The surface this nanobody covered was a helical stretch near the C-terminus of 50S ribosomal protein L29 from a Terriglobia bacterium. Small and hydrophobic side chains lay across its middle, with charged ones around them. All the structures and binding effects that follow were computed, and none was measured.

The target sequence: MPKRHRHPLTKHLRIIRQSLTAIDRSLGRVVALTNRAVRGASADRGPQKRKLKLSPKRRAELKLQGQYMGYVRRLKPRQKAQVKALRMEKGVRAAIEIARRMAKA

The starting nanobody: QVQLVESGGGLVQPGGSLRLSCAASRSISDFLSVGWYRQAPGKERESVASHFPMDYINYADSVKGRFTISRDNAKNTVYLQMNSLKPEDTAVYYCTTKDVDTGRRSWGQGTQVTVSS

Predicted complex (target, then binder):
Amino acid sequence: MPKRHRHPLTKHLRIIRQSLTAIDRSLGRVVALTNRAVRGASADRGPQKRKLKLSPKRRAELKLQGQYMGYVRRLKPRQKAQVKALRMEKGVRAAIEIARRMAKA
Amino acid sequence: QVQLVESGGGLVQPGGSLRLSCAASRSISDFLSVGWYRQAPGKERESVASHFPMDYINYADSVKGRFTISRDNAKNTVYLQMNSLKPEDTAVYYCTTKDVDTGRRSWGQGTQVTVSS
Repeated sequence: MPKRHRHPLTKHLRIIRQSLTAIDRSLGRVVALTNRAVRGASADRGPQKRKLKLSPKRRAELKLQGQYMGYVRRLKPRQKAQVKALRMEKGVRAAIEIARRMAKA
Repeated sequence: QVQLVESGGGLVQPGGSLRLSCAASRSISDFLSVGWYRQAPGKERESVASHFPMDYINYADSVKGRFTISRDNAKNTVYLQMNSLKPEDTAVYYCTTKDVDTGRRSWGQGTQVTVSS
């Protein structure tokens, strides 16, 4: 007589595999949507305009984010919490100013 | 939870001065912000002055140059010095704090300021 003791585990492994496949398909769709958005933005520019790759507004936003992270990573955990809460209430420029003052102290 | 108790309100003539105090039941250095709001009859509550860490202070445009917020961490007290008062400053003034960790804002019961000739 064959000895089959792990039948419930086989069913669970199949369910896990199906779930992982669904996640993989979802990630594939996100990647495809992201790539299409990037290609669409590029196509709107003309043949030789892609040297910057970023709008002036988006470049300014990245600069502010870089300044923010540069100061914040030097801060103690409580200071980080204060600066993060300040950013949500008063915006990133206020948060950068306070983070800068904290880093100098 | 924090308890906030305002004092120093009253009746004053235009051009006069008042100093509001707000005693807090715990350390005010633990908050994201401490400050003052006001509400005049029939109007929405509005920010007057906010004190953030590292002496970062904001004032409403209508009070800049006339009002000064300060605090004494050792006494757990926030102050609002109000100079050159105008009838438009008539309102209930509320002390307020915003907690860093929970994001919750706490309010005092308010103190009446009346500016009339």

Residues are numbered sequentially along each chain, without an antibody numbering scheme. At the outset, the binder's CDR1 lay against target Arg78, Ala85 and Leu86. CDR2 spread from Leu86 to Met102 of the target, and CDR3 reached its Ala81, Gln82 and Glu89. Each mutant was built from, and compared with, the best design so far, called the baseline.

## Mutant 1: L32Q

We begin in CDR1, where L32Q made a polar residue of a leucine that rested on target Ala85 and Leu86. Predicted affinity fell, and the edit was dropped. The glutamine hydrogen-bonded to target Glu89 but let go of Leu86. An exposed hydrogen bond was probably poor payment for that hydrophobic contact.

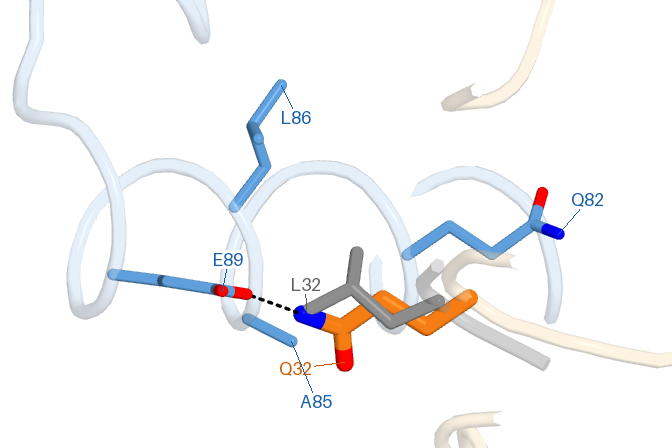
L32Q near target Ala85, Leu86 and Glu89, with the old side chain in gray, the new one in orange and target residues in blue. Each close-up shows one of several predicted models, with close polar atoms joined by dashes; the text follows the consensus of the predictions, so the two can differ.

## Mutant 2: Y56F

Y56F removed the hydroxyl from a CDR2 tyrosine lying against target Ala94 and Ile98. Predicted affinity hardly moved, so the tyrosine stayed. Phenylalanine made the same contacts, suggesting that the hydroxyl contributed little.

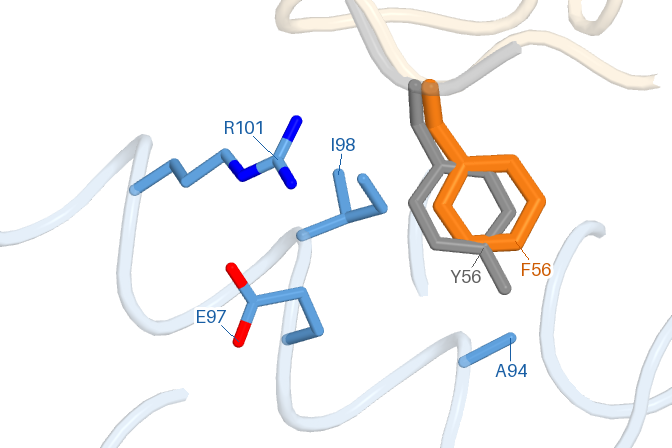
Y56F beside target Ala94 and Ile98.

## Mutant 3: K98L

In CDR3, Lys98 formed a salt bridge with target Glu89, and K98L took its charge away. There was no real change in predicted affinity, and the baseline stood. Leucine lay against Glu89 instead, while binder Leu32 picked up target Gln82. Packing could apparently stand in for this ion pair.

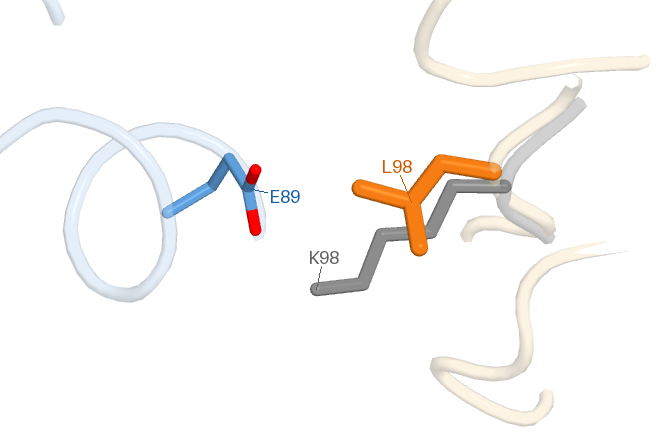
K98L next to target Glu89.

## Mutant 4: F52E and K98R

F52E put an acid in place of the CDR2 ring that covered target Leu86, Glu89 and Lys90, while K98R changed the binder's salt-bridge partner for Glu89. Predicted affinity fell sharply, and both were discarded. The mutant could not be placed on the target with confidence. An acid beside Leu86 and Glu89 is a plausible cause, but neither edit was tested alone.

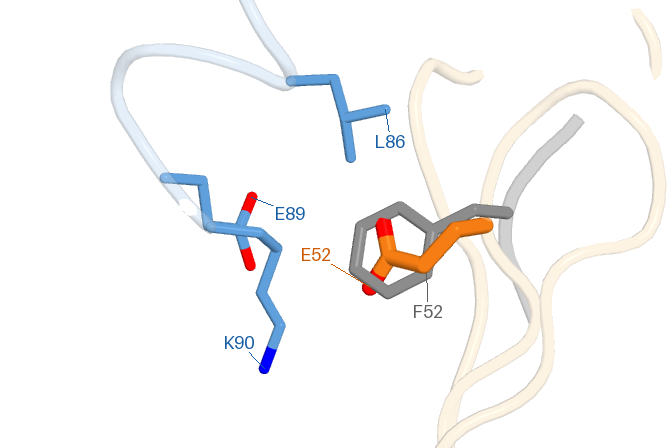
F52E near target Leu86, Glu89 and Lys90, with the mutant laid onto the earlier design's pose.

## Mutant 5: Y56H

Back at the tyrosine on target Ala94 and Ile98, Y56H introduced a smaller, more polar ring. This lowered predicted affinity and was not kept. Histidine held Ile98 but lost Ala94, and binder Asn58 lost its hydrogen bond to target Lys90. Since phenylalanine had been tolerated, the site seemed to prefer a hydrophobic side chain.

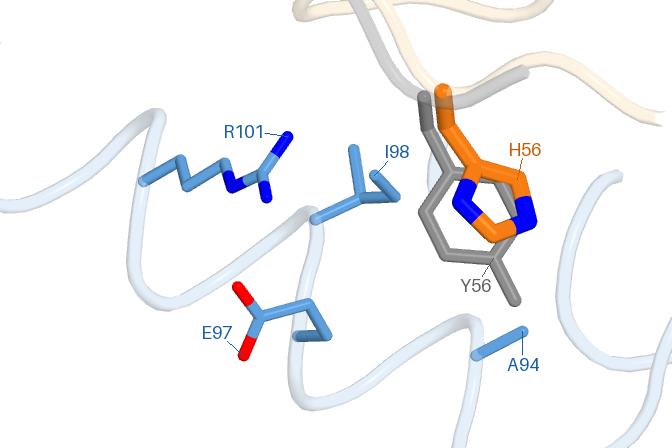
Y56H beside target Ala94 and Ile98.

## Mutant 6: P53I

Pro53 in CDR2 touched only target Met102, and P53I replaced it with a branched hydrophobic residue. Predicted affinity rose, making this the new baseline. Isoleucine left Met102 and settled against target Gln82 and Ile98, and binder Lys98 added packing on Glu89. The new side chain probably filled the space between Gln82 and Ile98 better than proline could.

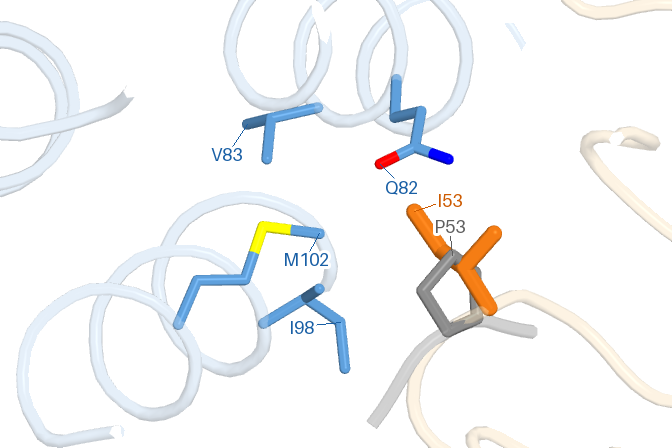
P53I among target Gln82, Ile98 and Met102.

## Mutant 7: D30I and F52W

D30I removed a CDR1 aspartate that held target Arg78 by a salt bridge and a backbone hydrogen bond. With it, F52W enlarged the ring on target Leu86, Glu89 and Lys90. A large fall in predicted affinity followed, and neither edit survived. Ile30 found no lasting contact. Tryptophan kept the ring's partners, but binder Leu32 lost Leu86 and Tyr56 lost Lys90. The missing ion pair, crowding by the ring, or both could have been responsible.

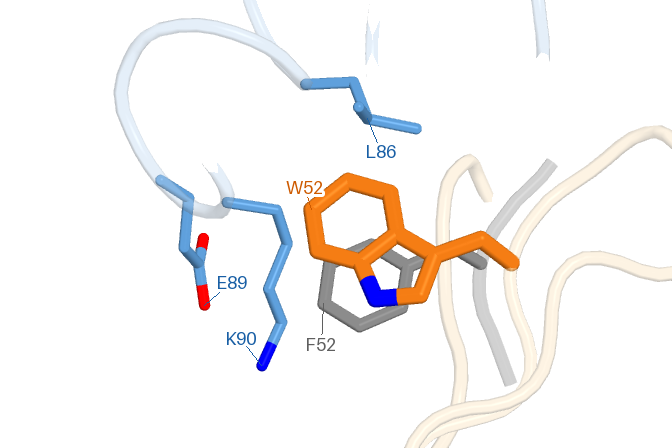
F52W against target Leu86, Glu89 and Lys90.

## Mutant 8: N58D

Asn58 in CDR2 hydrogen-bonded to target Lys90, and N58D gave it a negative charge with almost the same shape. Predicted affinity went up, and the edit joined P53I in the baseline. The hydrogen bond became a salt bridge, with no other contact changing. Aspartate probably made a better partner for the lysine than asparagine had, though this comparison could not show that a charge was necessary.

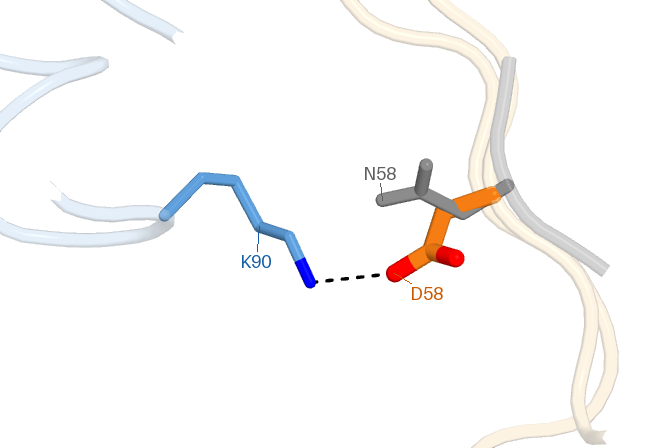
N58D facing target Lys90.

## Mutant 9: D30Y and L32I

Both edits lay in CDR1. D30Y replaced an aspartate that by now only grazed target Arg78, and L32I reshaped the leucine on target Ala85 and Leu86. Predicted affinity dropped steeply, and the pair was rejected. Tyrosine also just brushed Arg78, while isoleucine kept both contacts and added Gln82. In CDR3, Val100 lost target Arg78 and Lys98 lost its packing on Glu89. These changes did not clearly explain so large a fall, or which edit caused it.

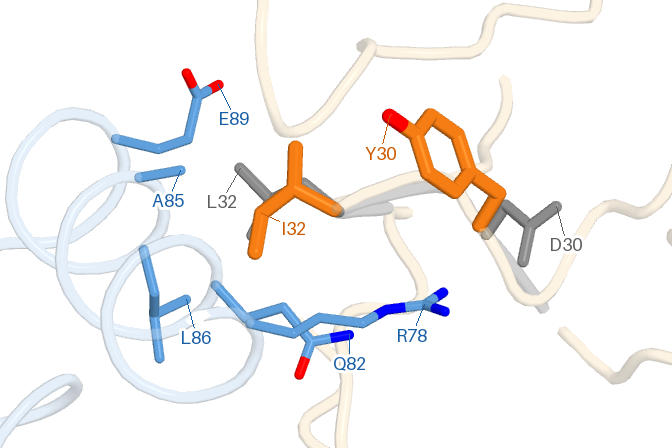
L32I and D30Y near target Arg78, Gln82, Ala85 and Leu86.

## Mutant 10: D101E

In this baseline, Asp101 of CDR3 formed a salt bridge with target Arg78. D101E kept the charge and lengthened the side chain by one carbon. Predicted affinity declined, so aspartate remained. Glutamate scarcely reached the arginine, and neighbouring binder Val100 lost it too. The pairing seemed to depend on geometry as well as charge.

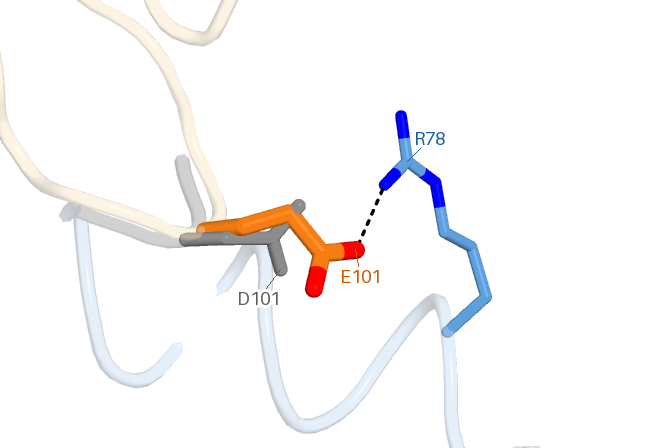
D101E near target Arg78.

## Mutant 11: L32P

L32P placed proline at the CDR1 position resting on target Ala85 and Leu86. The fall in predicted affinity was large, and leucine was retained. Proline touched Gln82 and Ala85 but not Leu86, and binder Lys98 came off target Glu89 entirely, although Asp30 gained polar contacts. Proline's short reach and constrained backbone may have disturbed the middle of the interface.

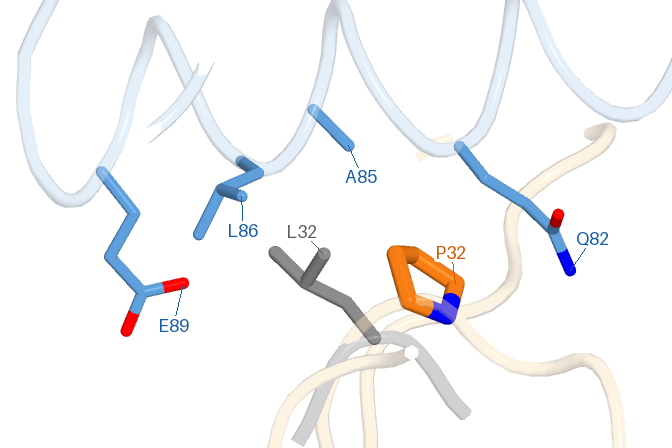
L32P beside target Gln82, Ala85 and Leu86.

## Mutant 12: F52W

F52W now appeared alone, replacing the phenylalanine on target Leu86, Glu89 and Lys90. Predicted affinity fell, and the baseline was unchanged. Tryptophan touched the same residues, but its neighbours suffered: binder Tyr56 lost Lys90, Val100 lost Arg78, and Arg105 lost a salt bridge to Glu89. The bulkier ring probably nudged the binder out of its close fit.

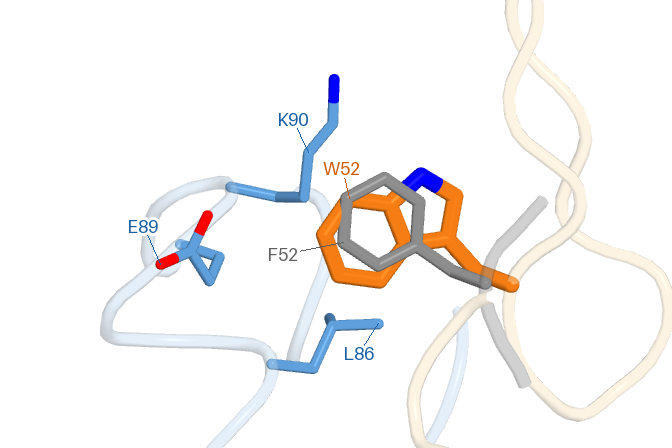
F52W against target Leu86, Glu89 and Lys90.

## Mutant 13: D101N

D101N kept the size of the aspartate paired with target Arg78 but removed its charge. The result was a fall in predicted affinity, and the edit was set aside. Asparagine only skimmed target Ala81, and binder Val100 again lost Arg78. Taken with the glutamate result, this suggested that the position needed both a negative charge and a short side chain.

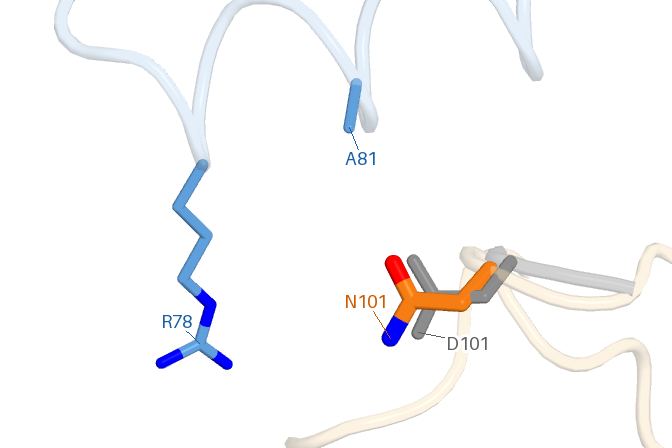
D101N near target Arg78 and Ala81.

## Mutant 14: V100P

Next door, binder Val100 nestled against target Arg78, Ala81 and Gln82, and V100P exchanged it for proline. Predicted affinity went down, so valine stayed. Proline made only glancing contact with Arg78 and Gln82, and binder Leu32 slipped off Ala85. Valine's branches probably fitted this patch better, and proline may also have bent the loop.

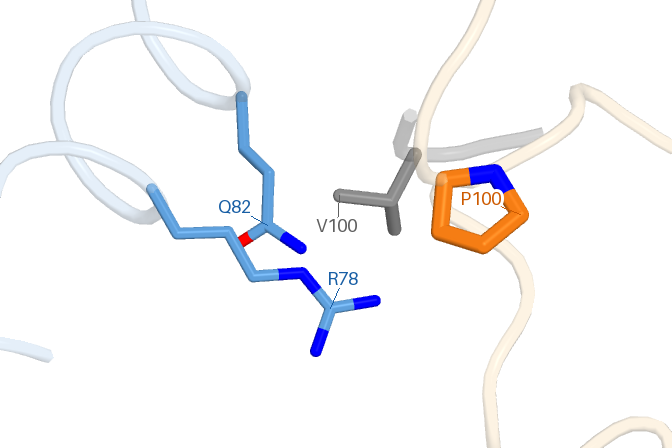
V100P near target Arg78 and Gln82, with the old binder laid onto the new pose.

## Mutant 15: Y56L and G103M

Y56L replaced the tyrosine then touching target Lys90, Ala94 and Ile98. G103M added a side chain at a CDR3 glycine that had no stable contact. Predicted affinity rose, and both edits entered the baseline. Leu56 traded Ala94 for target Leu86, while Met103 reached target Ala85 and Met88. Binder Ile53 also gained Leu86, and Leu32 gained Glu89. Wider hydrophobic coverage was the likely reason, but the credit could not be divided between the edits.

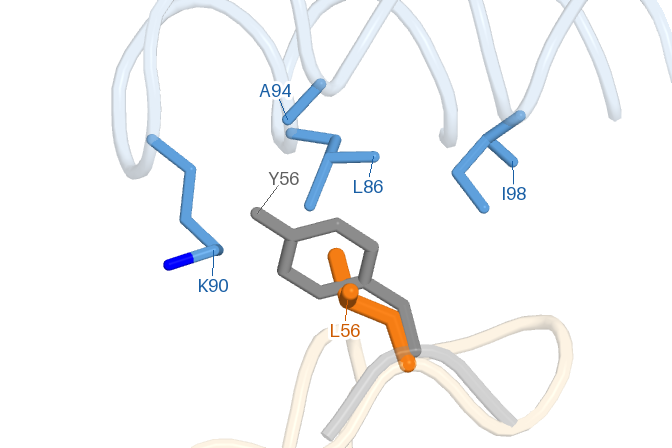
Y56L among target Leu86, Lys90, Ala94 and Ile98.

## Mutant 16: M54I and D101Y

M54I altered a CDR2 methionine that lay on target Ile98, Arg101 and Met102, with a backbone hydrogen bond to Arg101. D101Y replaced the binder aspartate paired with target Arg78. Predicted affinity plunged, and neither was carried forward. Isoleucine lost Met102 and the hydrogen bond, while tyrosine left Arg78 for Ala81. New salt bridges from binder Asp30 and Asp55 did not make up the difference. Losing Asp101 had been costly before and probably contributed, leaving the share of M54I unknown.

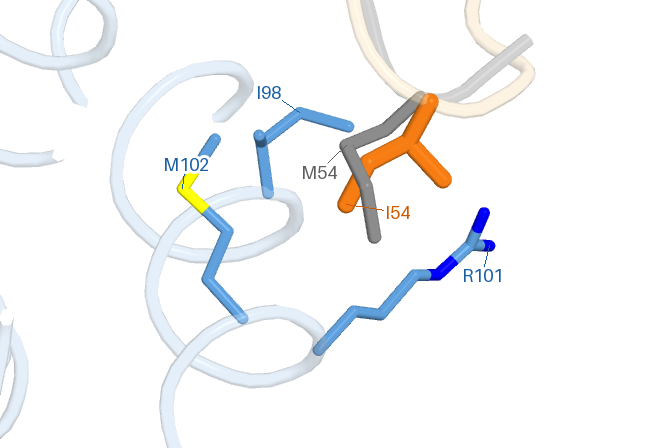
M54I beside target Ile98, Arg101 and Met102.

## Mutant 17: I53L

Binder Ile53 now touched target Gln82, Leu86 and Ile98, and I53L swapped it for its isomer. Predicted affinity decreased, so isoleucine kept its place. Leucine touched the same residues, and the contacts offered no explanation. Branching next to the backbone may simply have suited this space better.

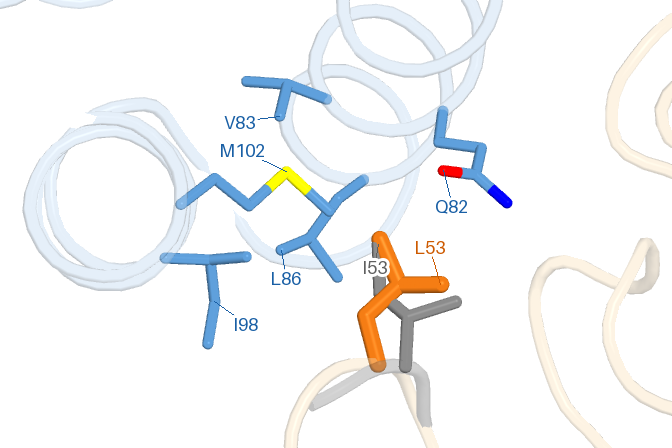
I53L among target Gln82, Leu86 and Ile98.

## Mutant 18: D58S

D58S put a small neutral residue in place of the aspartate bridging to target Lys90. Predicted affinity held about level, and the baseline kept aspartate. Serine hydrogen-bonded to the lysine, while binder Leu56 lost target Ile98. The charge therefore seemed dispensable here, and the contacts did not reveal why serine matched aspartate when asparagine, in an earlier baseline, had not.

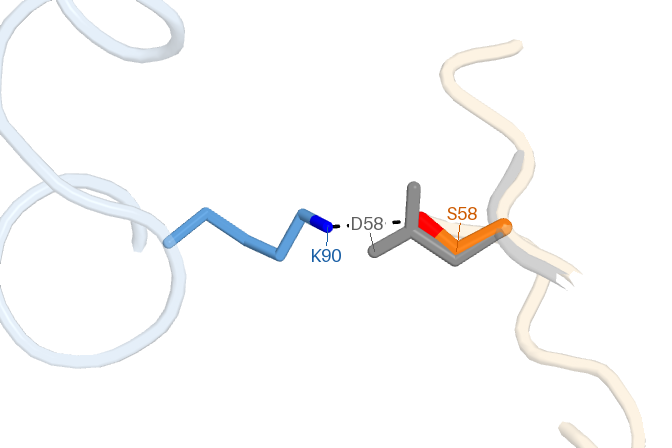
D58S facing target Lys90, with the old binder laid onto the new pose.

## Mutant 19: K98M

Binder Lys98 both leaned on target Glu89 and formed a salt bridge with it. K98M offered a similar length without the charge. Predicted affinity was essentially unchanged, and lysine stayed. Methionine kept the packing, and binder Met103 also reached Glu89, though Ile53 lost Leu86. As with leucine, nonpolar contact seemed sufficient.

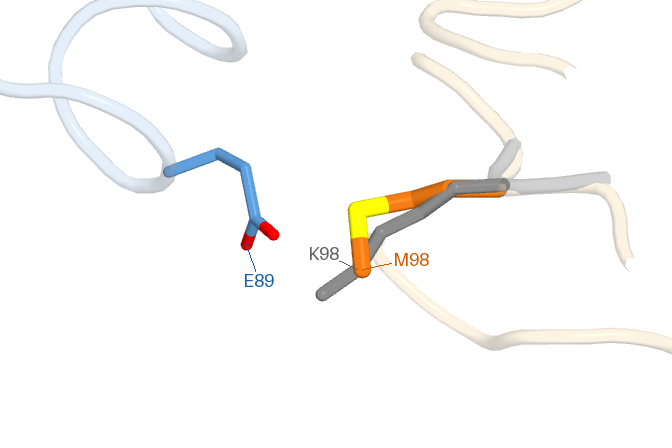
K98M next to target Glu89.

## The best design and what the target wants

The best design overall was mutant 15, carrying P53I, Y56L, N58D and G103M. Its predicted affinity was far above that of the starting nanobody, and its interface was modelled with confidence.

Its sequence: QVQLVESGGGLVQPGGSLRLSCAASRSISDFLSVGWYRQAPGKERESVASHFIMDLIDYADSVKGRFTISRDNAKNTVYLQMNSLKPEDTAVYYCTTKDVDTMRRSWGQGTQVTVSS

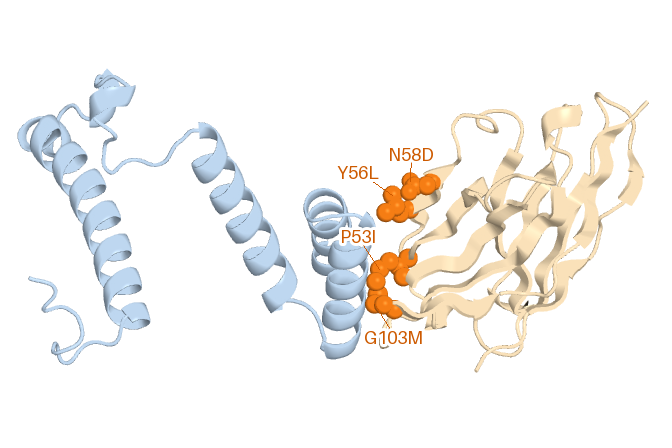
The final complex, with the target in pale blue, the binder in pale orange and the side chains that differ from the start as orange spheres.

The predictions favored closely fitted hydrophobic side chains around target Leu86 and Ile98: leucine at binder position 32, phenylalanine at 52 and isoleucine at 53. Leu56 and Met103, favored as a pair, extended that cover to target Met88. Binder Met54 lay across target Ile98, Arg101 and Met102, although its contribution was never isolated.

At target Arg78, the predictions favored valine at binder position 100 and specifically aspartate at 101. The other charged contacts were more forgiving. Target Lys90 accepted aspartate or serine at binder position 58, and Glu89, which also paired with binder Arg105, accepted lysine, leucine or methionine at 98.

The predictions argued against polar replacements at binder positions 32 and 56, proline at 32 or 100, a larger ring at 52, and a longer or neutral side chain at 101. Even leucine for isoleucine at 53 lowered predicted affinity, so this surface appeared to ask for a matching shape as well as matching chemistry.